How does an antibody grip a surface where greasy side chains lie right beside polar and charged ones? That is the problem posed by this SPOR domain-containing protein from Micrococcales. Its strands present phenylalanine, methionine and valine near a glutamate, and the adjoining loops add tyrosine and basic residues. Covering nonpolar surface usually pays, but a polar group shut away from water needs a new partner.

The target sequence: MTMTTPKRSTEASLARSSIQWTIVQAGLWVGKANGEFAGMIEAHGDAGFSATTHRAKYLGSFPTVEAAKASFER

The starting antibody Fv: VH: QVQLVQSGAEVKKPGASVKVSCKASGYTFTNYQINWMRQAPGQGLEWMGWIFPLFASTKYADKFQGRVTFTLDTSISTAYMELSRLRSDDTAVYYCARQEGLVSEFDYWGQGTLVTVSS VL: DVVMTQSPLSLPVTLGQPASISCRSSQSLNEKNPSLVLHWYLQKPGQSPQLLIYKLSNRFSGVPDRFSGSGSGTDFTLKISRVEAEDVGVYYCMQSQDWPYTFGQGTKLEIK

All structures and binding outcomes here are computed rather than measured. Residues are numbered sequentially along each chain, and each mutant is compared with the working design, the best one so far.

What happens with tyrosine in place of heavy-chain Glu100, in CDR-H3? The mutant is predicted to bind more weakly. The glutamate hydrogen-bonds to target Gln25, whereas the tyrosine cannot be placed with any certainty. Losing that bond may contribute, though the structure cannot settle it. Glutamate stays.

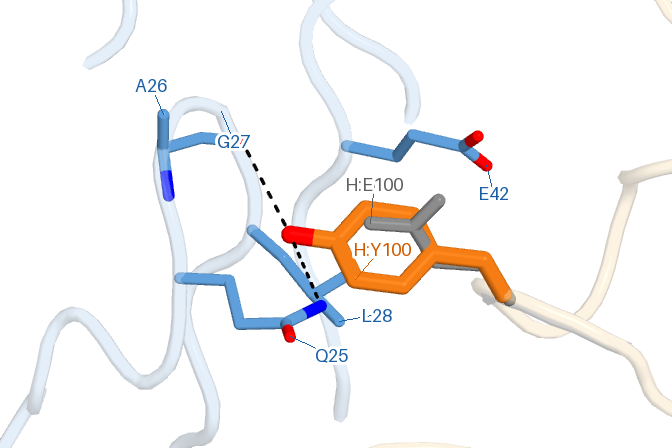
Tyrosine in place of heavy-chain Glu100, with the old side chain gray, the new one orange, and target residues including Gln25, Leu28 and Glu42 blue. The close-ups each come from a single predicted structure, whose polar contacts are dashed; the text follows the consensus of the predictions, so the two can differ.

What about alanine in place of light-chain Trp99, in CDR-L3? Computed binding goes up, and the swap is kept. Tryptophan lies against target His54, Arg55 and Ala56, while alanine only grazes Ala56. However, light-chain Asp98 gains a hydrogen bond to the backbone of target Tyr58, so removing bulk perhaps lets the loops fit together better. This comes despite lost hydrogen bonds from heavy-chain Leu102 to target Glu42 and from light-chain Asn33 to target Ala47.

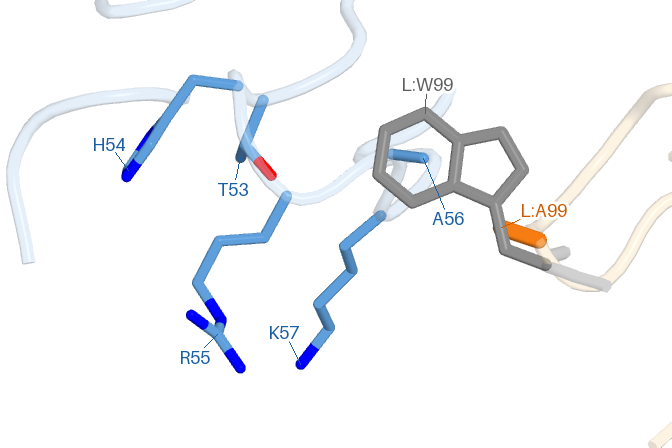
Alanine in place of light-chain Trp99, beside target His54, Arg55 and Ala56.

How does phenylalanine fare in place of heavy-chain Gln33, in CDR-H1? Predicted binding is far stronger, and this becomes the working design. Glutamine rests on target Met40, and the ring reaches both Met40 and Phe37. A nonpolar side chain probably suits this greasy patch better than an amide does. Elsewhere, the backbone of heavy-chain Leu102 regains its bond to target Glu42, while heavy-chain Glu100 and light-chain Asn30 give up some contact.

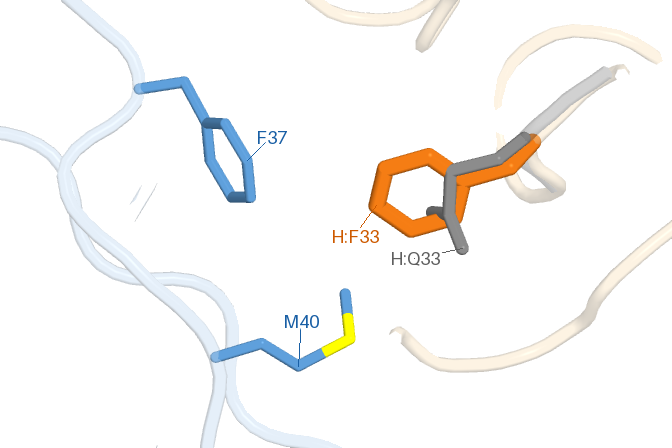
Phenylalanine in place of heavy-chain Gln33, with target Phe37 and Met40.

And phenylalanine in place of light-chain Val37, in CDR-L1? This mutant is expected to be a stronger binder, so it is carried forward. Valine has no lasting contact with the target, but the longer phenylalanine meets target Tyr58. Contact between the aromatic rings is the likely benefit.

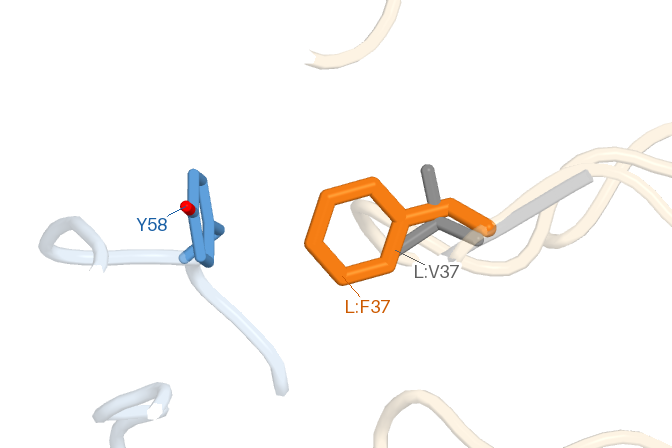
Phenylalanine in place of light-chain Val37, with target Tyr58.

What does leucine do in place of the new heavy-chain Phe33? Computed binding is about the same, and phenylalanine stays. Leucine still covers target Met40 but no longer reaches target Phe37. That suggests the earlier gain owes more to nonpolar contact with the methionine than to an aromatic ring as such.

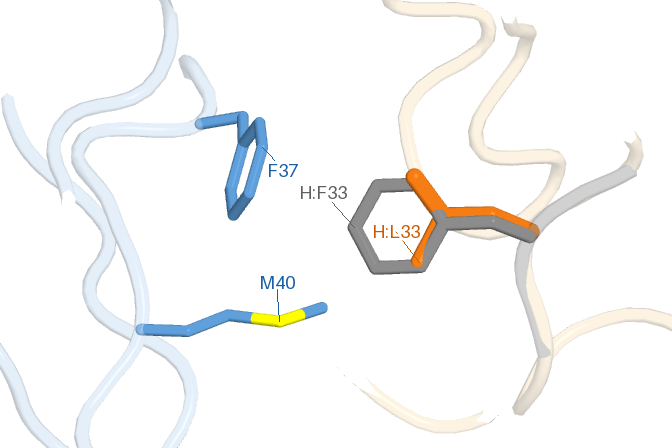
Leucine in place of heavy-chain Phe33, with target Phe37 and Met40.

What if the heavy chain takes both threonine in place of Tyr32, in CDR-H1, and valine in place of Gly101, in CDR-H3? Predicted binding is far weaker, and neither is kept. Tyrosine lies against target Gln25 and hydrogen-bonds to it, and threonine does neither. Valine presses on target Leu28 and Glu42, which glycine only skims, while heavy-chain Trp50, Lys59 and Glu100 lose contacts. The missing tyrosine, crowding by valine, or both could be responsible.

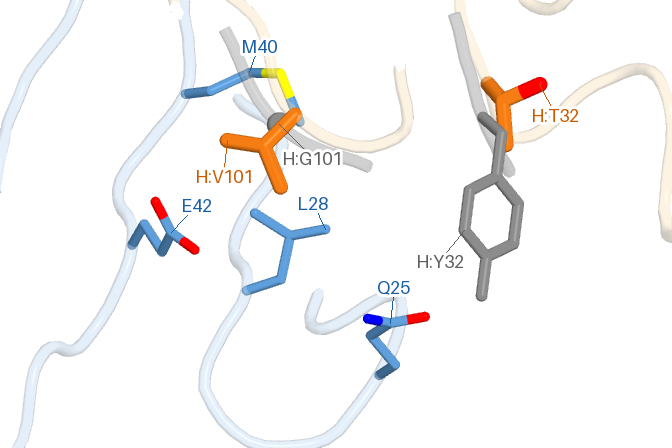
Threonine in place of heavy-chain Tyr32 and valine in place of heavy-chain Gly101, with target Gln25, Leu28, Met40 and Glu42.

What follows from lysine in place of heavy-chain Glu100, together with tyrosine in place of light-chain Asn33, in CDR-L1? The mutant is predicted to bind more tightly, and both swaps join the working design. Asparagine hardly reaches target Ala47, whereas tyrosine settles against Ala47 and Ser61. Lysine trades the glutamate's hold on target Gln25 for glancing contacts, and the backbones of heavy-chain Leu102 and Val103 lose their bonds to target Glu42. The tyrosine's packing is a plausible explanation, but the two swaps' contributions cannot be separated.

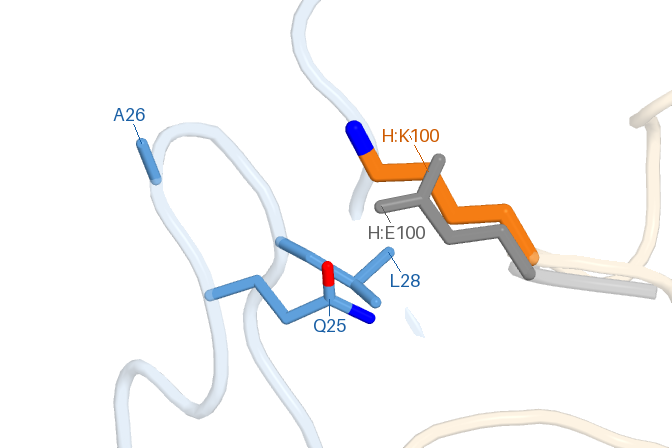
Lysine in place of heavy-chain Glu100, near target Gln25, Ala26 and Leu28.

How about aspartate in place of heavy-chain Val103, in CDR-H3? Computed binding goes down sharply, so valine remains. Valine sits lightly among target Glu42, His44, Ser50, Thr52 and Tyr58. Aspartate finds a hydrogen bond to Ser50 but brings its negative charge close to Glu42. Repulsion probably adds to the cost of drawing a charged group out of water.

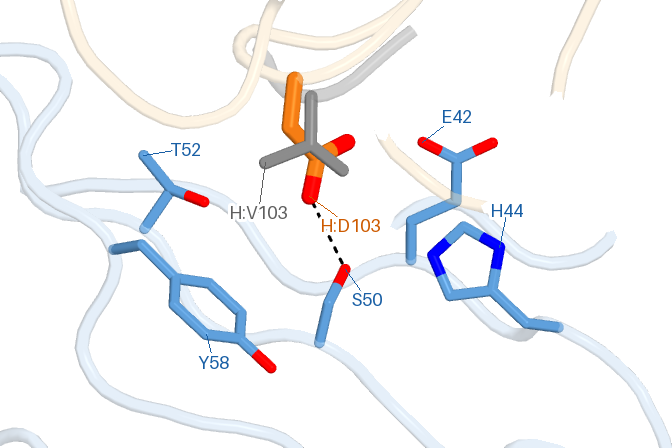
Aspartate in place of heavy-chain Val103, among target Glu42, His44, Ser50, Thr52 and Tyr58.

What if the light chain carries isoleucine in place of Leu36, in CDR-L1, and proline in place of Ala99? The predicted effect is strongly negative, and the pair is dropped. Leucine rests against target His44 and Ala47, contacts that isoleucine fails to hold. Alanine by now shares a backbone-to-backbone hydrogen bond with target Ala56, while proline, which has no amide hydrogen, merely leans on that residue. Light-chain Asp98 also loses its bond to target Tyr58. New contacts elsewhere evidently do not compensate, and either swap could be at fault.

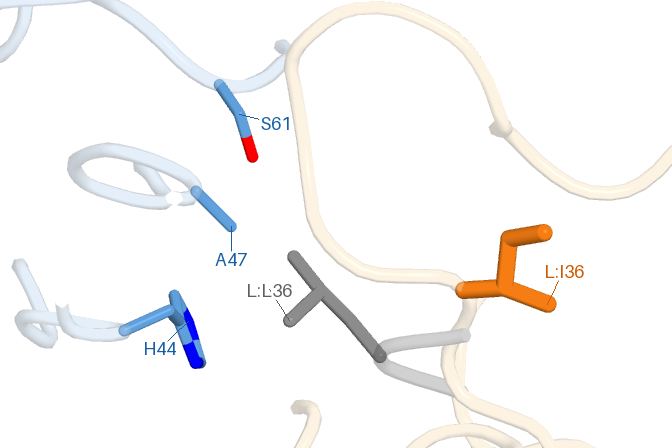
Isoleucine in place of light-chain Leu36, with target His44, Ala47 and Ser61.

What comes of isoleucine in place of heavy-chain Ser57, in CDR-H2? The mutant is expected to be a much weaker binder, and serine stays. Both side chains touch target Phe37, but with isoleucine present, heavy-chain Phe33 and Trp50 lose that ring and heavy-chain Phe55 loses target Glu36. The larger, branched residue seems to disturb its aromatic neighbours, so extra grease beside a greasy patch need not help.

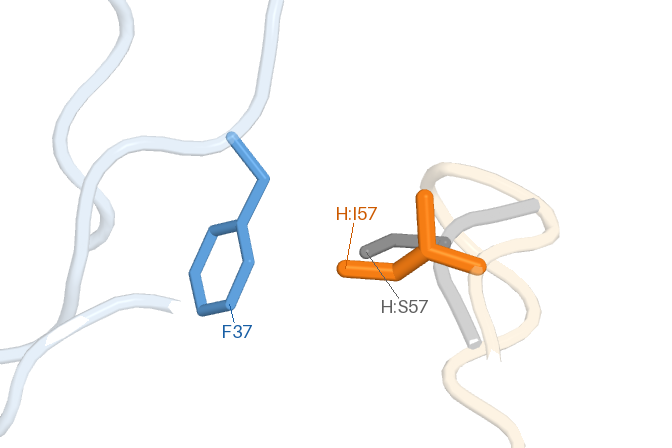
Isoleucine in place of heavy-chain Ser57, beside target Phe37.

And glycine in place of heavy-chain Asn31, in CDR-H1? Predicted binding is essentially unchanged, and the working design keeps asparagine. The hydrogen bond to target Gln25 comes from this residue's backbone, so glycine makes it too. The side chain appears to add little.

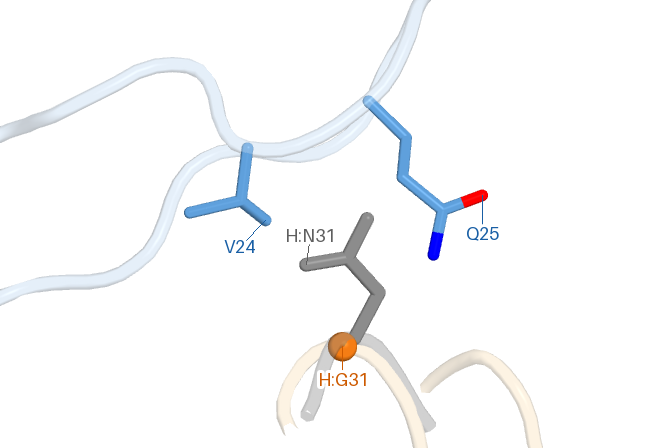
Glycine in place of heavy-chain Asn31, with target Val24 and Gln25.

What does glycine do in place of heavy-chain Phe55, in CDR-H2? This mutant is predicted to bind far more weakly and is set aside. The ring spreads across target Val30, Lys32, Glu36 and Phe37, and glycine holds on to none of them. Uncovering that surface is the likely cost, perhaps along with a floppier loop.

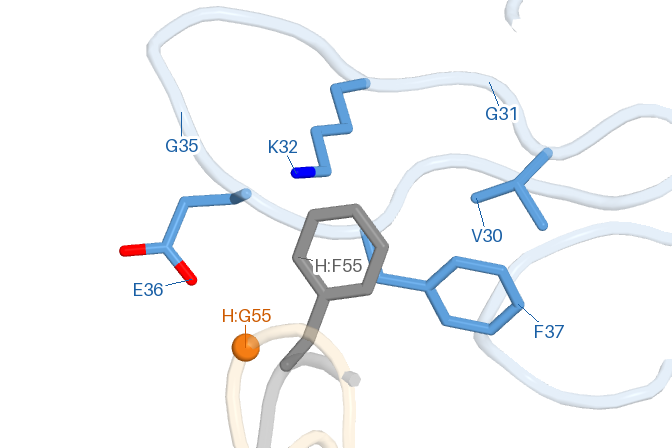
Glycine in place of heavy-chain Phe55, with target Val30, Lys32, Glu36 and Phe37.

How does the heavy chain take isoleucine in place of Asn31 along with histidine in place of Tyr32? Computed binding stays about level, and neither swap is adopted. Isoleucine exchanges the backbone hydrogen bond for packing against target Val24 and Gln25. Histidine lacks the tyrosine's bond and only brushes target Gln25 and Leu28. Meanwhile, the backbones of heavy-chain Leu102 and Val103 bond to target Glu42 again, so gains and losses may cancel.

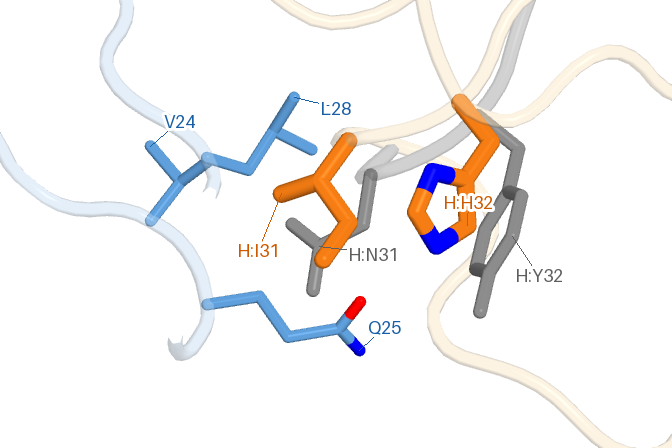
Isoleucine in place of heavy-chain Asn31 and histidine in place of heavy-chain Tyr32, with target Val24, Gln25 and Leu28.

What happens with lysine in place of heavy-chain Val103? Predicted binding is much weaker, and valine is retained. Despite its positive charge, lysine forms no salt bridge with target Glu42, and it only skims target Thr52, Ala56 and Tyr58. Although some contacts appear elsewhere, hydrogen bonds vanish from heavy-chain Ser104 to target Glu42 and from light-chain Asn30 to target Tyr58, and heavy-chain Phe52 leaves target Met40. With both charges faring badly, this spot seems to favor a compact, neutral residue.

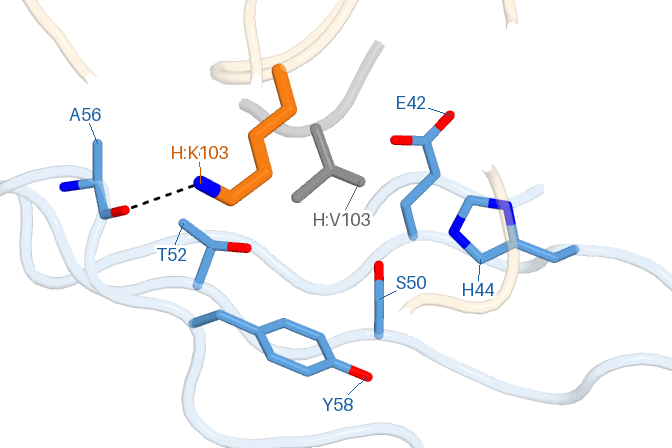
Lysine in place of heavy-chain Val103, with target Glu42, Thr52, Ala56 and Tyr58.

What about valine in place of light-chain Asp98, in CDR-L3? Computed binding goes down, so aspartate stays. Its carboxylate accepts a hydrogen bond from the backbone of target Tyr58. Valine's side chain cannot do this and makes only faint contact with target Ala56, which probably explains the loss.

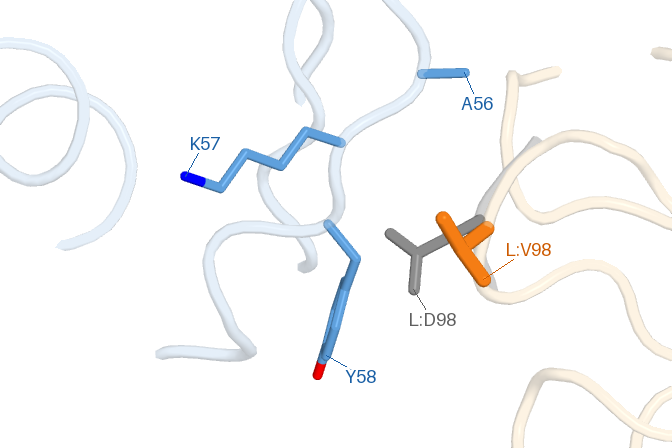
Valine in place of light-chain Asp98, near target Ala56, Lys57 and Tyr58.

What results from tyrosine in place of heavy-chain Ser104, in CDR-H3, with glycine in place of light-chain Tyr33? The predicted effect is negative, and neither swap is kept. The new tyrosine lies against target Leu28 and Glu42 but lacks serine's hydrogen bond to Glu42, while glycine gives up the packing against target Ala47 and Ser61. Heavy-chain Leu102 recovers its backbone bond to target Glu42, and heavy-chain Phe52 loses target Met40. Either swap might account for the decline.

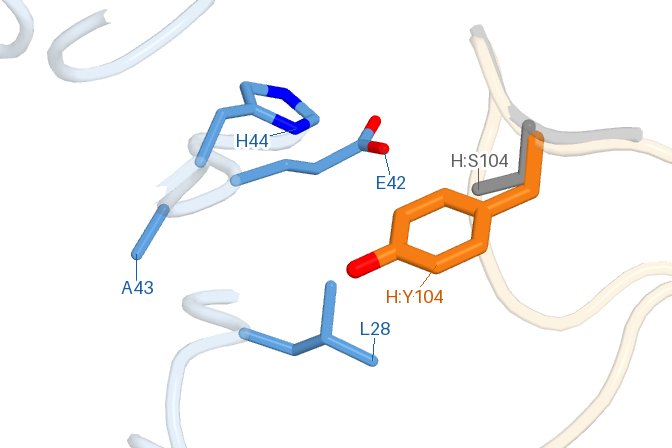
Tyrosine in place of heavy-chain Ser104, with target Leu28, Glu42 and His44.

The best design overall therefore carries heavy-chain Phe33 and Lys100 with light-chain Tyr33, Phe37 and Ala99. It is predicted to bind far more tightly than the start, and its interface is modelled with confidence.

Its sequence: VH: QVQLVQSGAEVKKPGASVKVSCKASGYTFTNYFINWMRQAPGQGLEWMGWIFPLFASTKYADKFQGRVTFTLDTSISTAYMELSRLRSDDTAVYYCARQKGLVSEFDYWGQGTLVTVSS VL: DVVMTQSPLSLPVTLGQPASISCRSSQSLNEKYPSLFLHWYLQKPGQSPQLLIYKLSNRFSGVPDRFSGSGSGTDFTLKISRVEAEDVGVYYCMQSQDAPYTFGQGTKLEIK

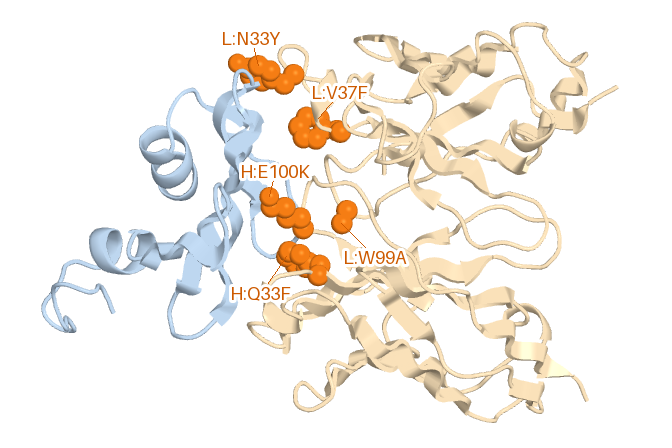
The whole final complex, with the target pale blue, the binder pale orange and the side chains that differ from the start as orange spheres.

So what does this target want from a binder? The predictions favor nonpolar cover over target Val30, Phe37 and Met40, supplied by heavy-chain Trp50, Phe52, Phe55 and Leu102, with phenylalanine or leucine at heavy-chain position 33. Around target Tyr58, they favor an aromatic ring at light-chain position 37, a hydrogen-bond acceptor at 98, and a small residue with a free backbone amide at 99. Less certainly, since the evidence comes from paired swaps, they support light-chain Tyr33 and Leu36 near target Ala47, along with heavy-chain Gly101 and Ser104 near target Glu42. Heavy-chain position 31 appears tolerant.

The predictions argue against a charge of either sign at heavy-chain position 103, branched bulk at heavy-chain 57, tyrosine at heavy-chain 100, and stripping the ring from heavy-chain 55. They favor large nonpolar side chains where there is open surface to cover, and small ones where the loops already fit closely.